Student: The target is a thiamine-binding protein domain-containing protein.

Target sequence: MTVIALLSVAPVIEGSMSGEVAKAVDALEDYDVEYETNPMGTVIEAESTDELFAAAQAAHEAVDADRVSTVLKIDDKRTRDESAAEKVDAVEDHLGRPARNSGDADDEDAE

Starting binder: SSSDAASNTIFVVISSDKGDSKAMFEAQYELMKDGKMPKNRKEAEDVIAALQARGFKLSPQAIADLLQQFEQMFRFNQ

The predicted pose of the binder on its target:
């Protein structure tokens, strides 16, 4: 079984929060999850909701701030084994083309 | 078949003071684990009361945060 989620963890502060977000992402290394950070958050693939929530809690608690806000958008298809890539493929199958626009930012090799 | 197409996305919001984070995650995990996320205010109040009866230590602020987060999730998940 594969659980897929978008995780967003942020300190409730003014100013830059990327250093605290980095701590949140780094905390995921201790868990049996796959992850990839993007501009809006971190996509996580986990084998169970147990592991997903444990990882998310660790990320939330790794942020050094008085108040932290965490959002999880969970694809709860507990009876299906679908990867993050397969979810994108399904959308692209309906589009009949890649689900991206021209004007790449950079890091073409870093994807 | 078509049952797989509906409501497979769950939106969970946890905003907490650092001292409440463990309790907040444990509460939401307990409900998510059994598919018992509340769908309205009455259910949210009922599940919080049930957690307290089971010995979850929830500060007044944590209770207020939980209720607010559930209400945000109702509106988003609906």
């Amino acid at each position: 079984m594969t659980v897929i989620a978008l995780l967003s963890v942020a300190p409730v502060i003014e100013g830059s929060m990327s250093g605290e977000v980095a701590k949140a992402v780094d905390a995921l290394e201790d868990y049996d999850v796959e992850y990839e950070t993007n501009p809006m958050g971190t996509v996580i693939e986990a084998e169970s909701t147990d592991e997903l929530f444990a990882a998310a809690q660790a990320a939330h608690e790794a942020v050094d701030a008085d108040r932290v806000s965490t959002v999880l958008k969970i694809d709860d298809k507990r009876t299906r084994d679908e990867s993050a890539a397969e979810k994108v493929d399904a959308v692209e199958d309906h589009l009949g083309r890649p689900a991206r626009n021209s004007g790449d930012a950079d890091d073409e090799d870093a994807e | 078949s078509s049952s797989d197409a509906a409501s497979n996305t769950i939106f969970v919001v946890i905003s907490s003071d650092k001292g409440d984070s463990k309790a907040m995650f444990e509460a939401q995990y307990e409900l998510m684990k059994d598919g018992k996320m509340p769908k309205n205010r009455k259910e949210a109040e009922d599940v919080i009361a049930a957690l307290q009866a089971r010995g979850f230590k929830l500060s007044p602020q944590a209770i207020a945060d939980l209720l607010q987060q559930f209400e945000q999730m109702f509106r988003f998940n609906q």

Tutor: All structures and binding effects here are computed predictions, with nothing measured.

Student: What does p.Phe11Asp + p.Met32Asp do to the binder?

Tutor: The modelled interaction gets weaker. In the starting template, Phe11 on the binder's first strand lies against target Lys73, and Met32 on its first helix meets target Phe53. The candidate has no reliable placement. Two short, charged side chains probably replace that nonpolar packing poorly, though either could be responsible.

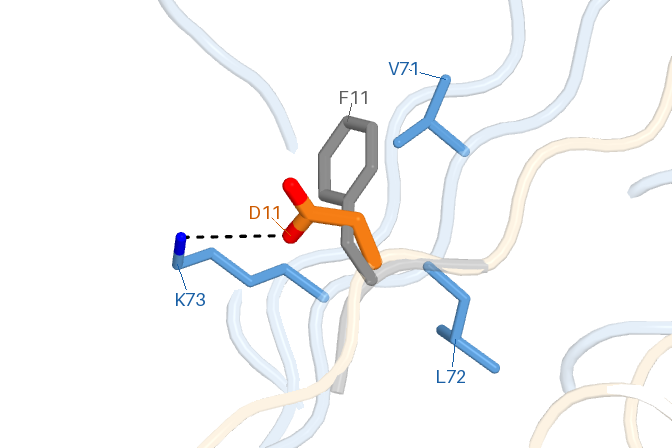
Binder p.Phe11Asp near target Val71, Leu72 and Lys73, with the old side chain gray, the new one orange and target residues blue. Throughout, dashed lines are the polar contacts of just the one model drawn; the text goes by what most predictions agree on, which may be fewer bonds.

Student: And p.Ile14Thr + p.Tyr29Phe?

Tutor: It falls far behind in the prediction, with no dependable pose. In the template, Ile14 pairs its backbone with target Thr70, while Tyr29 on the first helix touches target Asp50 and Phe53 and hydrogen-bonds to Asp50. Phenylalanine lacks the hydroxyl for that bond, and threonine makes the strand more polar. Either may hurt.

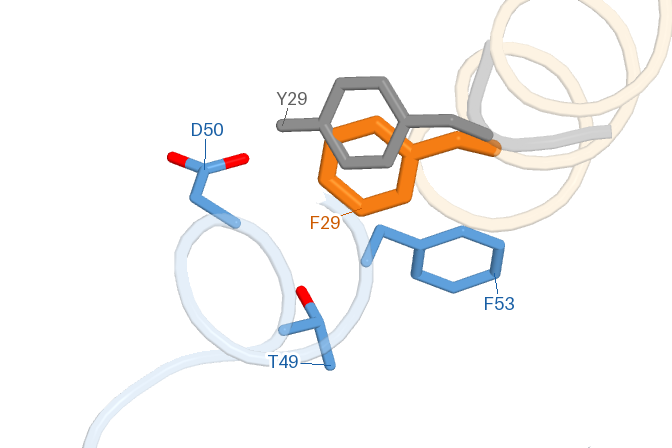
Binder p.Tyr29Phe beside target Thr49, Asp50 and Phe53.

Student: How does p.Lys18Val + p.Phe25Leu fare?

Tutor: It ranks about level, so the template stays. Both sit on the first helix. Val18 loses lysine's backbone bond to target Asp66. Phe25 rests on target Ala56, Gln57, His60 and Thr70, whereas Leu25 meets Phe53 and Leu72. The binder's strand gains packing while its Ser15 loses contacts, so the gains and losses may cancel.

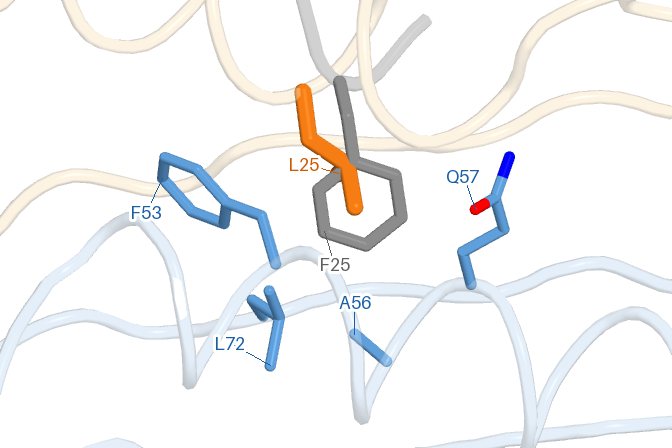
Binder p.Phe25Leu near target Phe53, Ala56, Gln57 and Leu72, with the old binder laid onto the new pose.

Student: What about p.Thr9Tyr + p.Lys18Leu?

Tutor: Predicted binding is essentially unchanged, and neither mutation is kept. On the strand, the larger Tyr9 retains threonine's contact with target Lys73 and also reaches Asp75, but Leu18 lets go of target Asp66. The pose shifts, again trading the contacts of binder Ser15 for others along the strand.

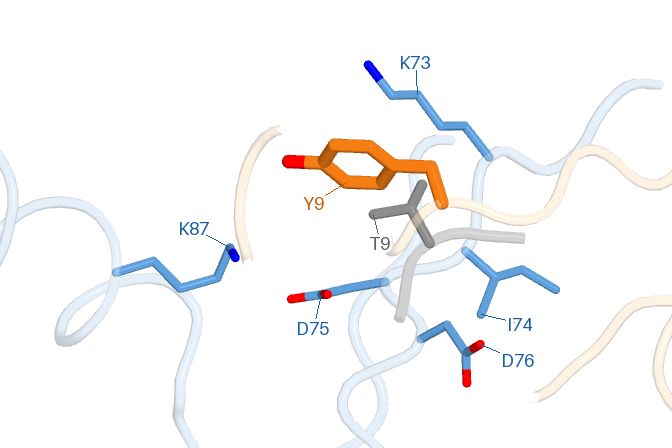
Binder p.Thr9Tyr with target Lys73, Ile74, Asp75, Asp76 and Lys87.

Student: What happens with p.Ile10Ala + p.Phe25Arg?

Tutor: This candidate is predicted to bind far worse and has no trustworthy pose. In the template, Ile10 pairs its backbone with target Ile74 and leans on Asp76. Alanine offers less surface, while arginine brings a charge to the patch Phe25 covers. Burying that charge could be costly, but the mutations cannot be separated.

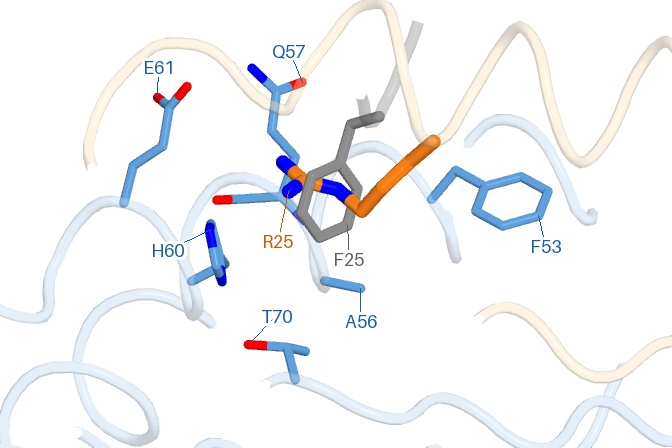
Binder p.Phe25Arg among target Phe53, Ala56, Gln57, His60, Glu61 and Thr70.

Student: And p.Phe25Lys + p.Tyr29Thr?

Tutor: It ranks much lower, again without a reliable placement. The first helix loses two rings that lie against the target's helix. Lysine is charged, and threonine is probably too short to reach target Asp50 and Phe53 as tyrosine does.

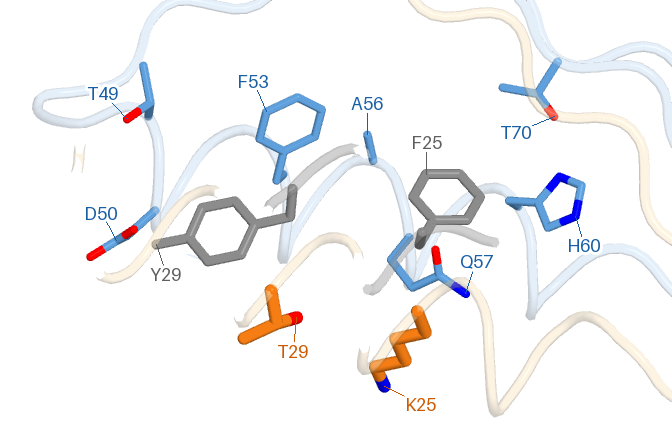
Binder p.Phe25Lys + p.Tyr29Thr facing target Thr49, Asp50, Phe53, Ala56, Gln57, His60 and Thr70.

Student: What comes of p.Ser15Arg + p.Met32Tyr?

Tutor: The modelled interaction gets much stronger, and this becomes the template. Where methionine touches only target Phe53, Tyr32 contacts Thr49, Phe53 and Ile74 and hydrogen-bonds to Asp76. On the strand, Arg15 gives up serine's hydrogen bonds but lies against target Arg67 and Ser69, despite the like charge on Arg67. Binder Lys33 also gains a salt bridge to target Asp50. Tyrosine's ring and hydroxyl offer a plausible explanation, though neither mutation is tested alone.

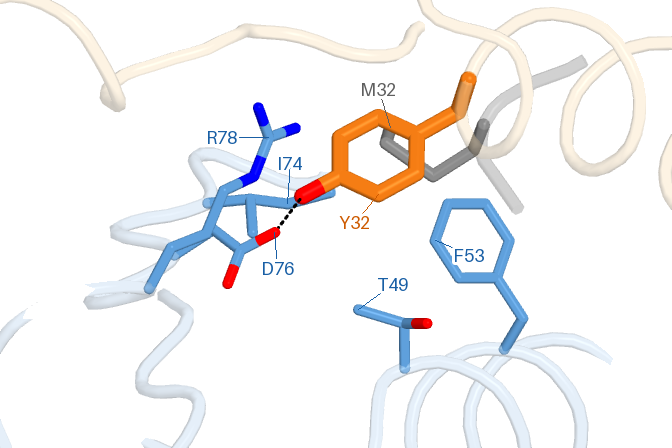
Binder p.Met32Tyr with target Thr49, Phe53, Ile74, Asp76 and Arg78.

Student: How about p.Lys18Tyr + p.Tyr29Phe on that template?

Tutor: It comes out far behind in the prediction. Tyr18 loses the backbone bond to target Asp66. Phe29 still touches target Thr49, Asp50 and Phe53, but tyrosine's hydrogen bonds to the first two vanish. Both candidates with Phe29 drop sharply, which suggests the hydroxyl matters, although each carries a second mutation.

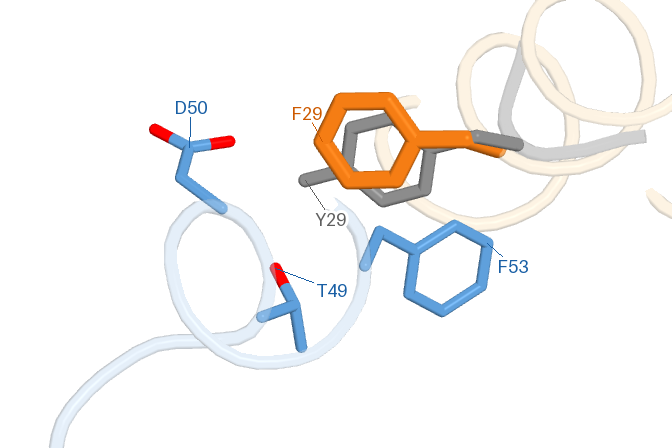
Binder p.Tyr29Phe against target Thr49, Asp50 and Phe53.

Student: What does p.Ile10Thr + p.Ser16Ala do?

Tutor: It is predicted to bind better, and both mutations join the template. Thr10 keeps the backbone pairing with target Ile74 and adds a hydrogen bond to Asp76. Threonine is branched like isoleucine, so it may suit the strand while offering a hydroxyl. Ala16 stays paired with target Val68 but loses serine's bond to His60. Binder Ser21 takes that over, leaving target Glu61.

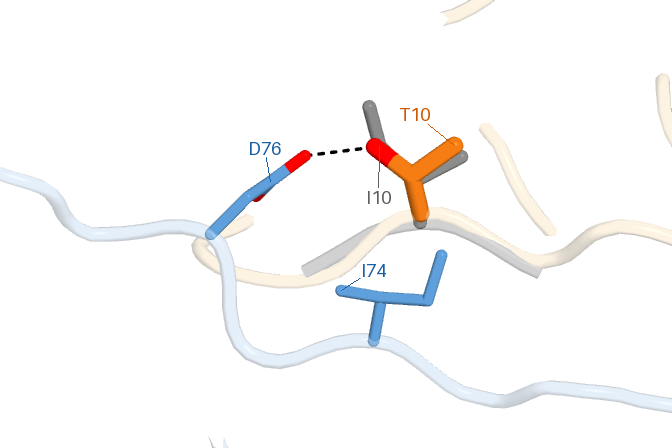
Binder p.Ile10Thr beside target Ile74 and Asp76.

Student: And p.Phe25Asn + p.Tyr32Trp?

Tutor: The modelled interaction gets far weaker, and the pose becomes uncertain. Small, polar asparagine probably cannot cover the patch around target Ala56 as Phe25 does. Tryptophan is bulkier than Tyr32 and lacks its hydroxyl for target Asp76. Either could explain the drop.

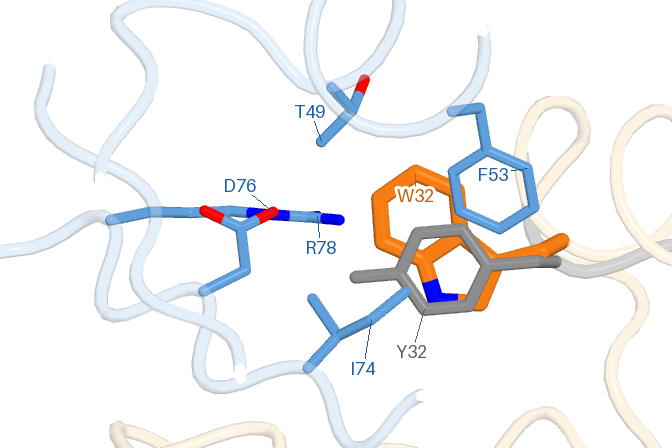
Binder p.Tyr32Trp near target Thr49, Phe53, Ile74, Asp76 and Arg78.

Student: What about p.Asn40Thr + p.Gln68Glu?

Tutor: The prediction barely moves, and the template stands. Binder position 40 is in a loop and 68 is on the third helix. Neither has a lasting target contact before or after, which fits the result.

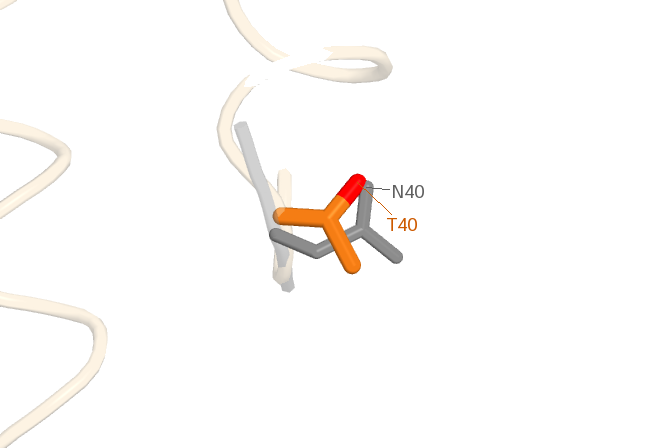
Binder p.Asn40Thr, with no target residue close enough to draw.

Student: How does p.Glu30Asp + p.Met73Ala do?

Tutor: It ranks lower. These positions, on the binder's first and third helices, make no consistent target contact in either design, so the contacts don't explain the loss.

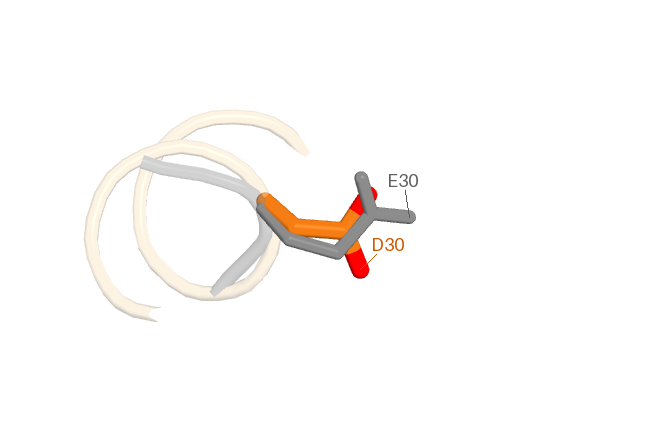
Binder p.Glu30Asp, with no target residue in drawing range.

Student: And p.Asp17Thr + p.Ser21Ala?

Tutor: Predicted binding is worse. At the strand's end, Asp17 forms a salt bridge with target Arg67, whereas neutral Thr17 only grazes Asp66 and Arg67. Ala21 cannot make serine's hydrogen bond to target His60, and binder Thr10 loses its bond to target Asp76. These polar losses probably add up.

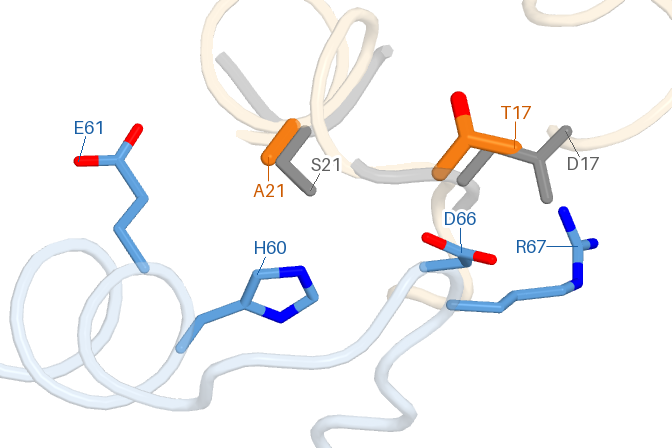
Binder p.Asp17Thr + p.Ser21Ala near target His60, Glu61, Asp66 and Arg67.

Student: What happens with p.Ala62Ile + p.Arg75Lys?

Tutor: It finishes roughly even in the prediction and is not kept. Both positions are on the binder's third helix, without stable target contacts before or after. Binder Ser21 merely switches its hydrogen bond from target His60 to Glu61.

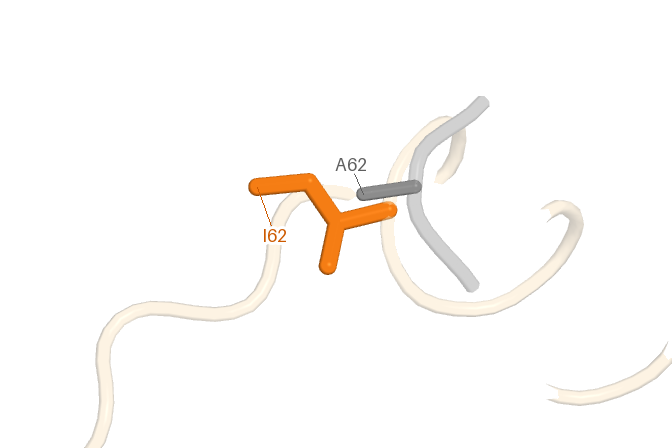
Binder p.Ala62Ile, with no target residue near enough to show.

Student: How about p.Lys18Leu + p.Asp65Tyr?

Tutor: It is predicted to bind much worse. Leu18 loses the backbone bond to target Asp66, and Tyr65 on the third helix gives up aspartate's salt bridge to target Arg67. Binder Thr10 and Phe25 also shed contacts. Leu18 appears in an earlier candidate that ranks level, so suspicion falls on the missing charge at 65, though the template and partner mutation differ.

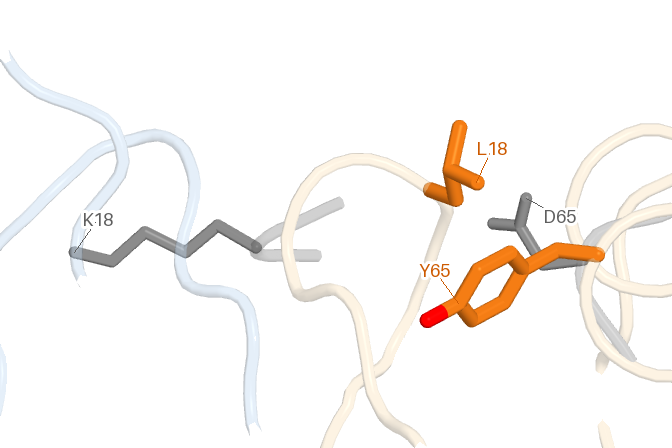
Binder p.Lys18Leu + p.Asp65Tyr, with the old binder laid onto the new pose and no target residue close enough to draw.

Student: And p.Asn8Leu + p.Thr10Tyr?

Tutor: It comes out behind in the prediction. In the loop before the strand, Leu8 keeps the backbone bond to target Asp76 but touches Arg78 instead of Lys77. Tyr10 stays paired with target Ile74 yet loses threonine's bond to Asp76, perhaps because its hydroxyl sits too far out.

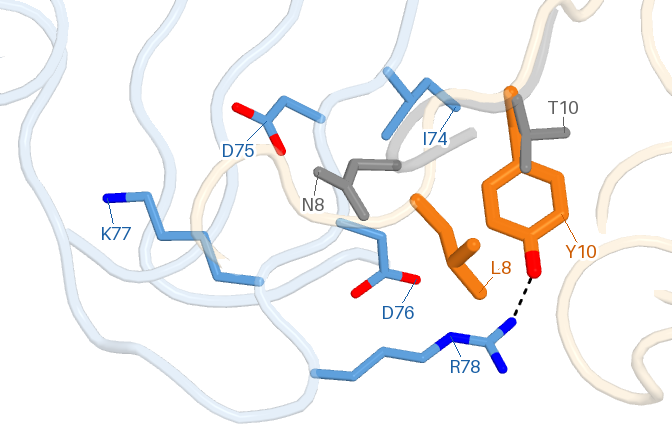
Binder p.Asn8Leu + p.Thr10Tyr with target Ile74, Asp75, Asp76, Lys77 and Arg78.

Student: Which design is best overall?

Tutor: The template carrying p.Ile10Thr + p.Ser15Arg + p.Ser16Ala + p.Met32Tyr. It ranks far above the start, with a confidently predicted interface.

Final binder: SSSDAASNTTFVVIRADKGDSKAMFEAQYELYKDGKMPKNRKEAEDVIAALQARGFKLSPQAIADLLQQFEQMFRFNQ

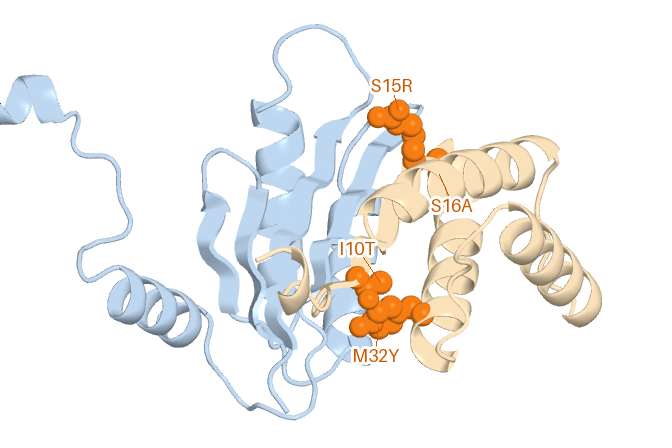
The whole final complex, with the target pale blue, the binder pale orange and side chains that differ from the start as orange spheres.

Student: So what does this target want from a binder?

Tutor: The predictions favor a strand laid along the target's own, with binder positions 10, 12, 14 and 16 pairing their backbones with target Ile74, Leu72, Thr70 and Val68. Beside it, they favor a helix with a nonpolar side chain at 25, phenylalanine or possibly leucine, and tyrosines at 29 and 32. These surround target Phe53 and hydrogen-bond to Thr49, Asp50 and Asp76.

The best design also uses small hydroxyl side chains, Thr10 for target Asp76 and Ser21 for His60, and flanks target Arg67 with acidic Asp17 and Asp65. Its Arg15 and Ala16 fit, though their own contributions are unknown.

The predictions argue against charged or polar residues at 25, dropping the hydroxyl at 29, aspartate or tryptophan at 32, and removing the acids near target Arg67. Since every candidate changes two positions, each single-position preference remains an inference.